The target is a DUF1987 domain-containing protein from a Bacteroidota bacterium.

Target sequence: MNETLFIESTEFTPEIIFNLSQRKLLFKGVSRPEDVIKFYQPAIQWLKDLEQKIRTQADMRYSIPSLHVEFRMSYFNSASSKMLLEILQILRQIREMGVEILIDWYYDANDEAMYEDGMDLSDAVDIPFTYHPIPS

Starting binder: QSEEENEEKKKKLKFILYLMKIIEDNENGIYSEEVIENAKELIREALKKFPFGERMRELLEGYL

This is the structural model for those sequences.
Amino acid sequence: MNETLFIESTEFTPEIIFNLSQRKLLFKGVSRPEDVIKFYQPAIQWLKDLEQKIRTQADMRYSIPSLHVEFRMSYFNSASSKMLLEILQILRQIREMGVEILIDWYYDANDEAMYEDGMDLSDAVDIPFTYHPIPS
Amino acid sequence: QSEEENEEKKKKLKFILYLMKIIEDNENGIYSEEVIENAKELIREALKKFPFGERMRELLEGYL
């Protein structure tokens, strides 16, 4: 598997940066892709590959004691929320193998809907989020 | 909403993820019409009982 994944943002799709050596995952921006499954497939596959690597290499989890995941989304549609659920379910499986998953959810302080969206995702996958309102 | 209601919502939402997969997997008619309708009714009941954010509500309504 590649140590990094980088997807540049567009007007309709978020920036995605995964860095395994730094144990950091970033999702930032707007998500309303024309083909949501095609857009998210590389990120989903990268995480499935990581899960498989941890599962088959017994000492791998000691080199990855934690993953820090940042969501800095300004908007996402319901089709994107389905893909984020799939991503979070993979992170849940990785967490069950002993990797600490630290999820930071950043949202505009005036965007109550984005805060509620984060709470729903957290509840659905049973991973606590830390919420960071951003003053405007 | 009480702590008990929040925990009930969380458990229901996890179960709803399973129901969504049943509906998705039925593209080839694997499940009976009754099984699919029961899954949809459970989602419908959850939408009436619990507050959801806009994205989750829209997502779940797409399964009805």

All structures and binding effects described here were computed, and however plausible they seem, none was measured.

## Mutant 1

Changing binder methionine 56 to aspartate and tyrosine 63 to phenylalanine gave a large predicted loss against the starting design, the first incumbent. No reliable binding pose emerged. In the binder's third helix, Met56 had packed against target Asp120, while Tyr63 only grazed target Lys82. Aspartate beside Asp120 may have brought like charges together.

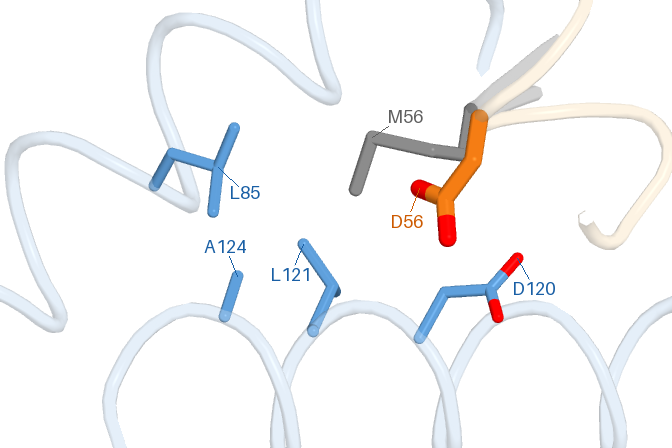
Methionine 56 to aspartate, laid onto the earlier pose near target Leu85 and Asp120, with the old side chain gray, the new one orange and target residues blue. Dashes in these pictures mark polar contacts in a single prediction; a bond that most other predictions lack is treated as absent in the text.

## Mutant 2

Leucine 13 to glutamine, leucine 17 to valine and tyrosine 63 to histidine made what is expected to be a much weaker binder. In the first helix, Gln13 still packed on target Asp123 and Ala124 and added a hydrogen bond to the Asp120 backbone. Val17 shifted from target Ala124 to Leu85, and His63 found no lasting partner. Binder Lys10 lost target Asp126, and binder Met20 lost target Lys82, which may have outweighed the new bond.

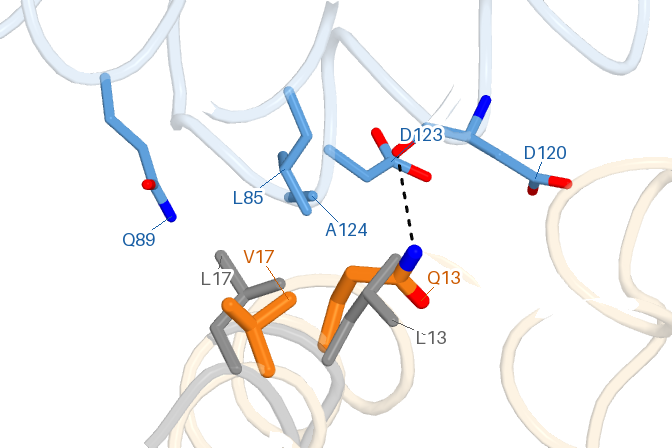
Leucine 13 to glutamine and leucine 17 to valine, with target Leu85, Asp120, Asp123 and Ala124.

## Mutant 3

Lysine 14 to asparagine, leucine 17 to histidine and asparagine 38 to lysine brought a predicted loss. Lys14 had formed a salt bridge with target Asp126. Asn14 and His17 instead hydrogen-bonded to the backbone of target Ala124, and His17 packed on target Leu85 and Gln89. Position 38, in the second helix, made no steady contact either way. Losing the salt bridge may have mattered, but the contacts did not settle the cause.

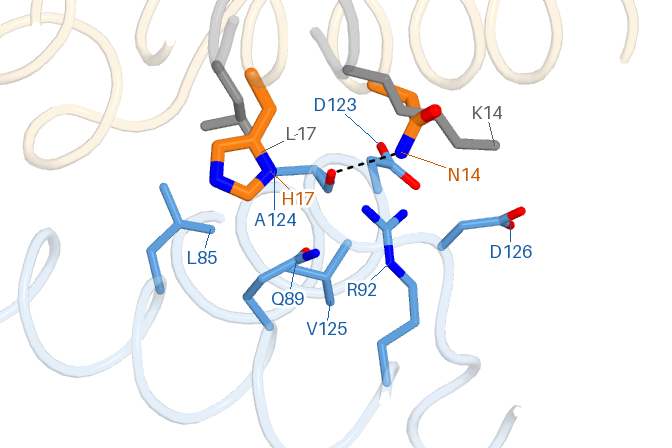
Lysine 14 to asparagine and leucine 17 to histidine, with target Leu85, Gln89, Ala124 and Asp126.

## Mutant 4

Glutamate 24 to aspartate and arginine 55 to glutamine produced a predicted gain. Asp24 kept the salt bridge to target Lys82. Like the arginine, Gln55 packed on target Phe76, Asn77 and Asp117 and bonded to Asp117 through its own backbone, but its other hydrogen bond moved from the backbone of Phe76 to that of Ser78. A shorter, neutral side chain may have fitted this site more easily.

Elsewhere, binder Met56 gained packing on target Leu85, and target Lys82 traded contact with binder Met20 for a hydrogen bond with binder Tyr63. Both substitutions were carried forward in the new incumbent.

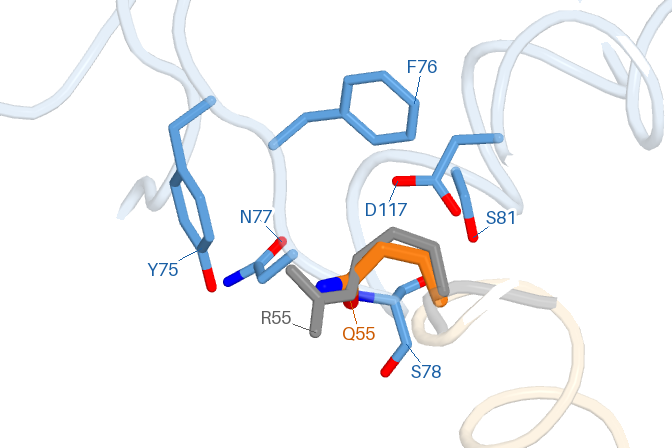
Arginine 55 to glutamine, with target Phe76, Asn77, Ser78 and Asp117.

## Mutant 5

A large predicted loss followed phenylalanine 52 to glutamate and leucine 59 to threonine. The model could not place this mutant confidently. Phe52, in the loop before the third helix, had brushed target Asp120, and Leu59 had packed on target Lys82. Glutamate may have repelled Asp120, while threonine offered less nonpolar surface to the lysine's long hydrocarbon stem.

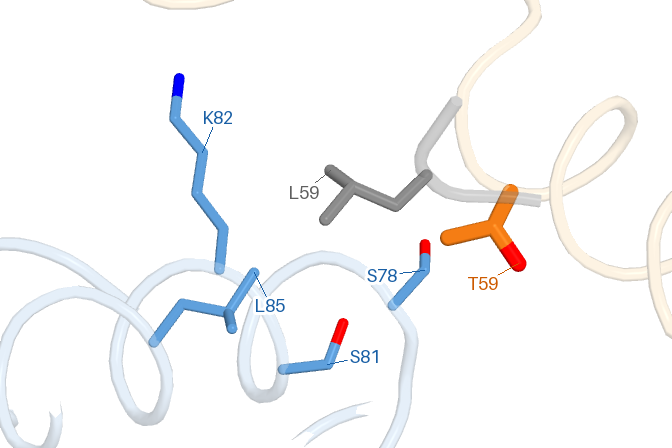
Leucine 59 to threonine, overlaid on the earlier pose near target Ser78, Lys82 and Leu85.

## Mutant 6

With leucine 17 to phenylalanine and methionine 56 to tyrosine, the mutant is expected to be a far weaker binder. Its pose was uncertain. Leu17 and Met56 had both packed on target Leu85, and they also touched target Ala124 and Asp120, respectively. Rigid aromatic rings may have crowded a patch that accommodated aliphatic chains.

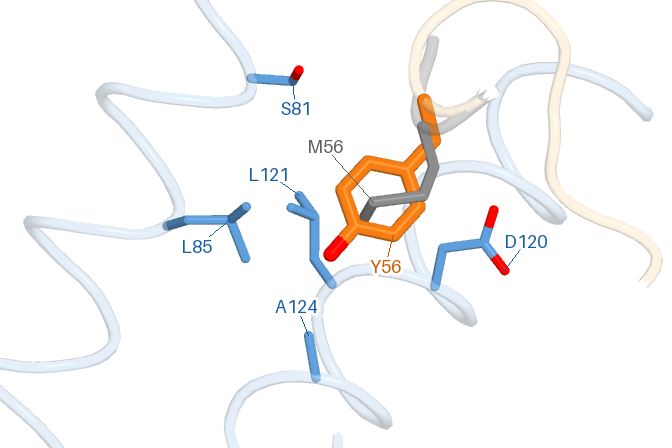
Methionine 56 to tyrosine, placed on the earlier pose beside target Leu85, Asp120 and Ala124.

## Mutant 7

Leucine 17 to phenylalanine, glycine 53 to asparagine and methionine 56 to tyrosine also gave a large predicted loss, with no dependable pose. In the incumbent, the backbone of loop residue Gly53 hydrogen-bonded to target Asp120. Since the aromatic pair had already cost the pose, this showed only that Asn53 did not restore it.

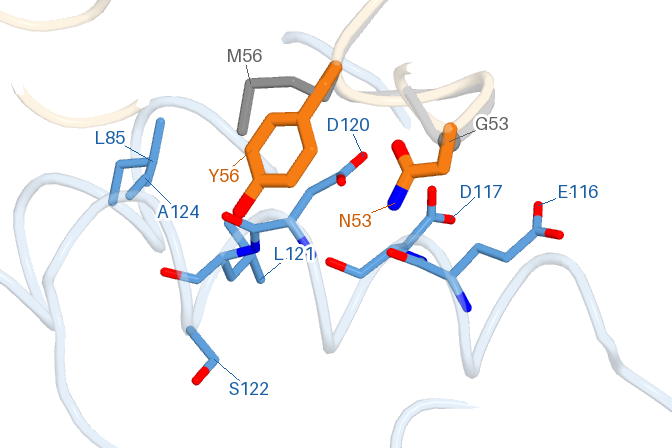
Methionine 56 to tyrosine and glycine 53 to asparagine, laid onto the earlier pose near target Leu85, Asp117 and Asp120.

## Mutant 8

Lysine 14 to methionine together with glutamine 55 to methionine is expected to yield a weaker binder. Met14 still packed on target Asp126 but could not form a salt bridge. Met55 kept the packing and backbone bond of Gln55, yet merely rested against target Ser78 where the amide had hydrogen-bonded. Binder Met56 also lost target Leu85. Nonpolar packing apparently did not make up for the polar interactions.

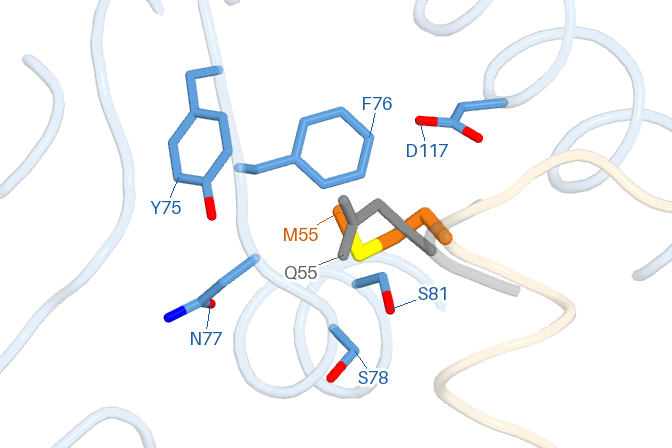
Glutamine 55 to methionine, with target Phe76, Asn77, Ser78 and Asp117.

## Mutant 9

Lysine 14 to tyrosine, glutamine 55 to glycine and leucine 59 to valine led to a large predicted loss. No convincing complex was found. Tyrosine removed the charge facing target Asp126, glycine removed the side chain lying against target Phe76 and Asn77, and valine shortened the reach toward target Lys82. Glycine may also have loosened the third helix.

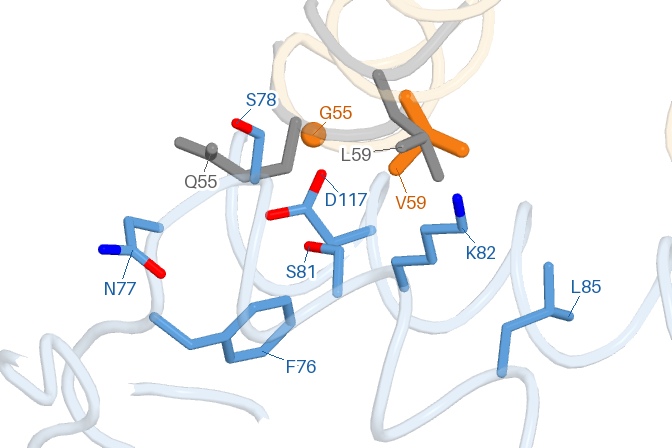
Glutamine 55 to glycine and leucine 59 to valine, with target Phe76, Asn77, Lys82 and Asp117.

## Mutant 10

For lysine 14 to isoleucine, glutamine 55 to threonine and methionine 56 to arginine, the predicted loss was large. The pose was again unresolved. Isoleucine could not pair with target Asp126, and threonine was probably too short to bond with target Ser78. Arginine might seem a good partner for target Asp120, but it would also put a charge where Met56 had packed on target Leu85.

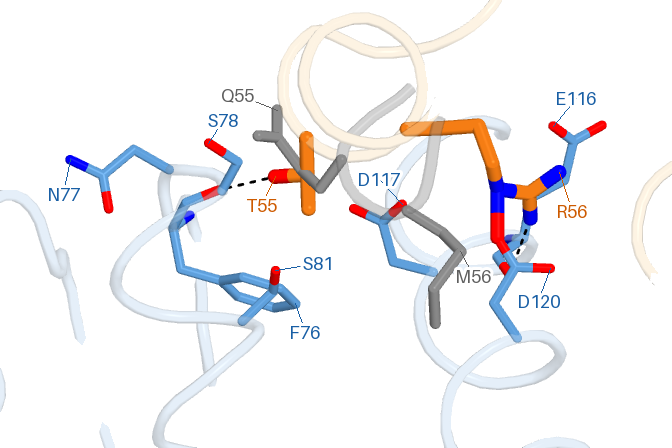
Glutamine 55 to threonine and methionine 56 to arginine, with target Ser78, Asp117 and Asp120.

## Mutant 11

Glycine 53 to methionine, glutamine 55 to threonine and methionine 56 to asparagine are expected to make a much weaker binder. This mutant had no trustworthy pose. The substitutions all fell in the stretch that had held target Asp117 and Asp120. Added bulk at 53 and shorter polar chains at 55 and 56 could each have disturbed that fit.

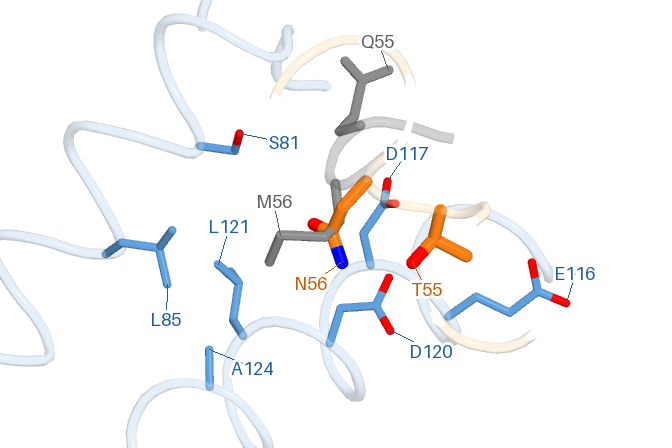
Glutamine 55 to threonine and methionine 56 to asparagine, overlaid on the earlier pose near target Leu85, Asp117 and Asp120.

## Mutant 12

Lysine 14 to asparagine, leucine 17 to histidine and phenylalanine 52 to isoleucine gave a predicted gain. Asn14 exchanged the salt bridge with target Asp126 for a hydrogen bond to the target Ala124 backbone. His17 bonded to that backbone too, kept the leucine's packing on Leu85 and Ala124, and reached target Gln89. Ile52, like Phe52, scarcely met target Asp120. Binder Lys9 gained a salt bridge to target Asp123, while binder Leu13 lost target Ala124.

Ala124 lies near the end of a target helix, where backbone carbonyls are often free to accept hydrogen bonds, which may suit asparagine and histidine. Yet the same pair had accompanied a predicted loss in mutant 3, with a different third substitution and before the changes at 24 and 55. Context evidently mattered, and no single substitution could take the credit. All three were carried forward in the new incumbent.

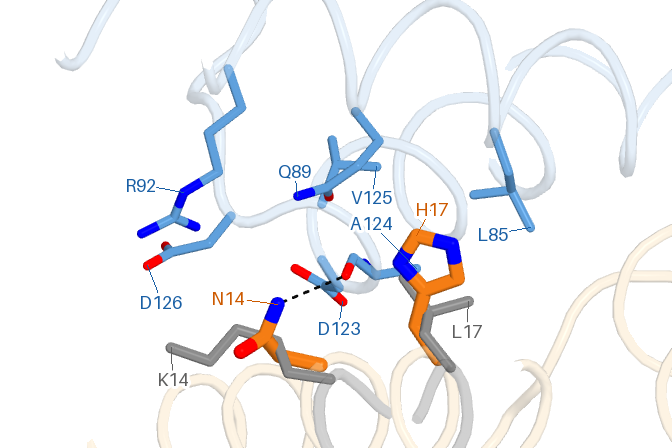
Leucine 17 to histidine and lysine 14 to asparagine, with target Leu85, Gln89, Ala124 and Asp126.

## Mutant 13

Lysine 21 to methionine and glycine 53 to alanine resulted in a large predicted loss. The binder could no longer be positioned with confidence. Lys21 had made no steady target contact, so suspicion fell on Gly53 and its backbone bond to target Asp120. Even a methyl group may have crowded that approach or disfavored a loop shape open to glycine.

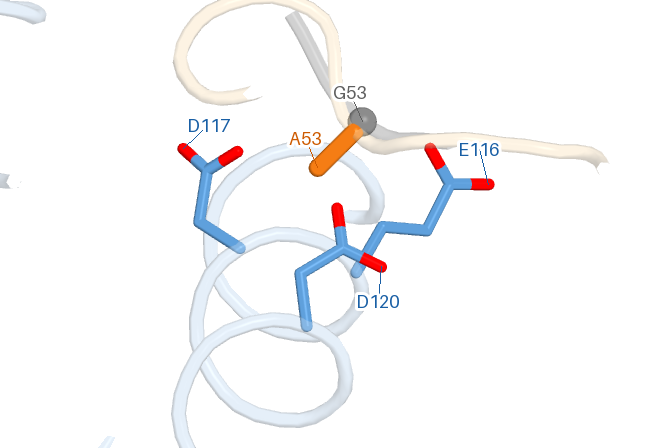
Glycine 53 to alanine, laid onto the earlier pose near target Glu116, Asp117 and Asp120.

## Mutant 14

A far weaker binder is expected from leucine 13 to phenylalanine, methionine 56 to phenylalanine and leucine 59 to alanine. No well-defined pose remained. Leu13 had packed on target Asp120 and Asp123, Met56 on target Leu85 and Asp120, and Leu59 on target Lys82. The rings may have overfilled their sites while alanine left a gap, suggesting that shape mattered as well as hydrophobicity.

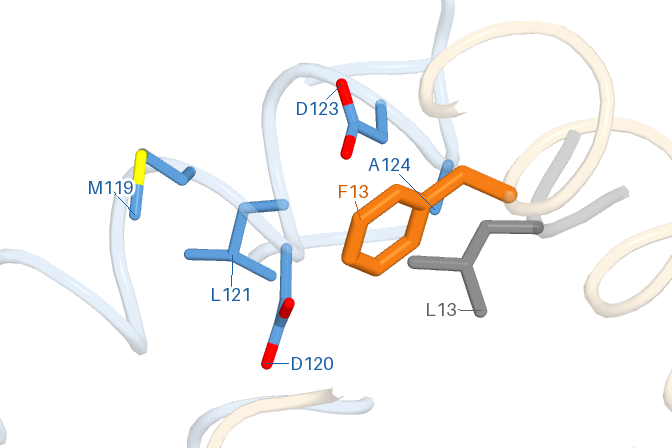
Leucine 13 to phenylalanine, placed on the earlier pose beside target Asp120, Asp123 and Ala124.

## Mutant 15

Lysine 10 to glutamate and leucine 59 to aspartate caused a large predicted loss. The binder adopted a different pose. Lys10 had packed on target Asp123, whereas Glu10 only skimmed target Ser78, perhaps repelled by the acidic patch. Asp59 had no lasting contact, despite the positive charge of target Lys82. As with threonine, valine and alanine, losing leucine's nonpolar reach was a plausible cause.

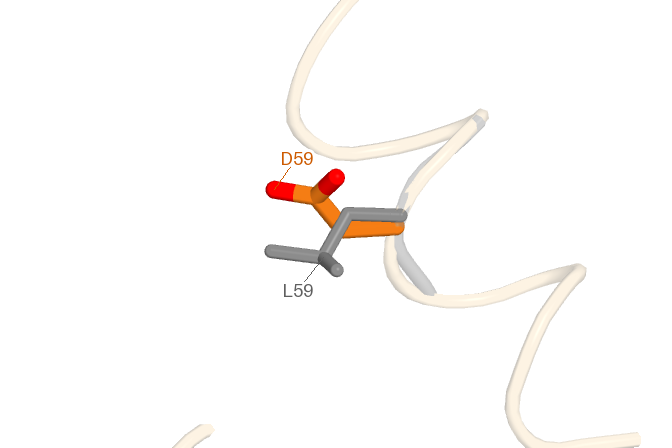
Leucine 59 to aspartate, with the old binder laid onto the new pose and no target residue close enough to draw.

## Mutant 16

Isoleucine 16 to valine, lysine 21 to methionine and leucine 60 to methionine left predicted binding essentially unchanged, and the incumbent stayed. None of these positions touched the target steadily, before or after. Binder Lys9 lost its salt bridge to target Asp123 at little apparent cost. Tolerance of Met21 here strengthened the case against Ala53 in mutant 13.

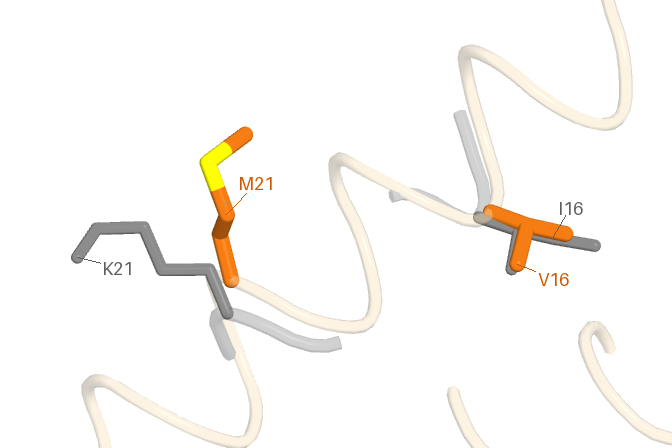
Isoleucine 16 to valine and lysine 21 to methionine, with no target residue near enough to show.

## Mutant 17

Aspartate 24 to glutamate, glutamate 54 to lysine and glutamate 58 to glutamine brought no clear predicted gain or loss, so none was kept. Glu24 preserved the salt bridge to target Lys82, Lys54 only grazed target Asp117, and Gln58 packed on target Ser78 as Glu58 had. Lys82 regained binder Met20 but lost its bond to binder Tyr63, and binder Gln55 added a bond to the target Phe76 backbone. Either acid seemed to serve at 24, hinting, without proof, that Gln55 mattered more in mutant 4.

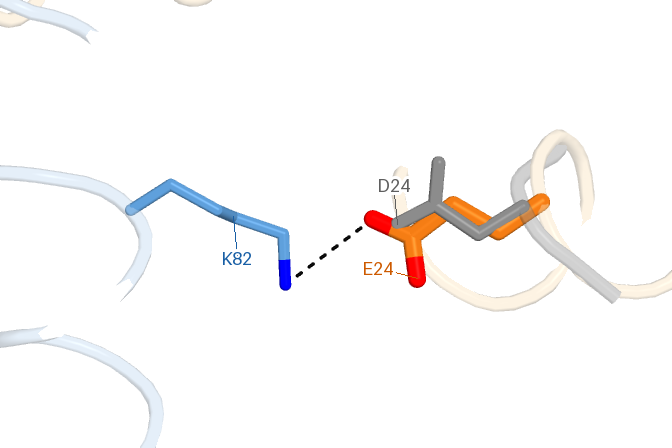
Aspartate 24 to glutamate, with target Lys82.

## The resulting design

Mutant 12 was the best overall. With Asn14, His17, Asp24, Ile52 and Gln55, it had a confidently modelled interface and is expected to be a much stronger binder than the starting design.

Final binder: QSEEENEEKKKKLNFIHYLMKIIDDNENGIYSEEVIENAKELIREALKKFPIGEQMRELLEGYL

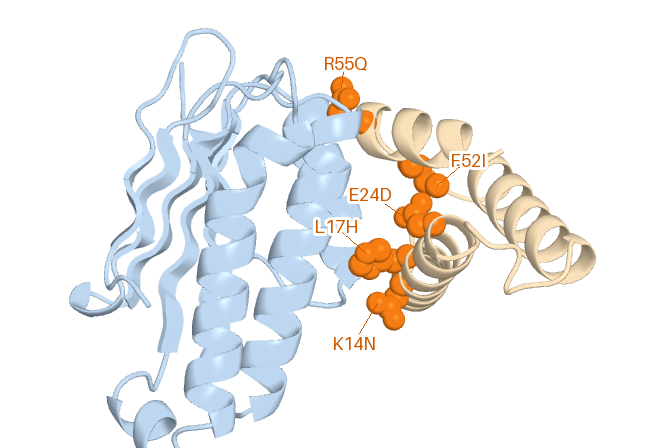
The final complex, with the target pale blue, the binder pale orange and side chains that differ from the start as orange spheres.

The predictions favored an interface carried by the binder's first and third helices and the loop before the third. In the first helix, they favored lysines at 9 and 10 and leucine at 13 facing target Asp120 and Asp123, and an acid at 24 for target Lys82. Hydrogen-bond donors at 14 and 17 suited the target Ala124 backbone, though only in the later context.

In the loop and third helix, they favored glycine at 53 beside target Asp120, glutamine at 55 against target Phe76 to Ser78 and Asp117, methionine at 56 on target Leu85 and Asp120, and leucine at 59 on target Lys82, which binder Tyr63 also hydrogen-bonded.

Because substitutions always came in groups, the cautions are inferences. The predictions argued against any side chain at 53, aromatic or polar replacements at 56, smaller residues at 59, phenylalanine at 13 or 17, and acids at 10, 52 or 56 near the target's aspartates.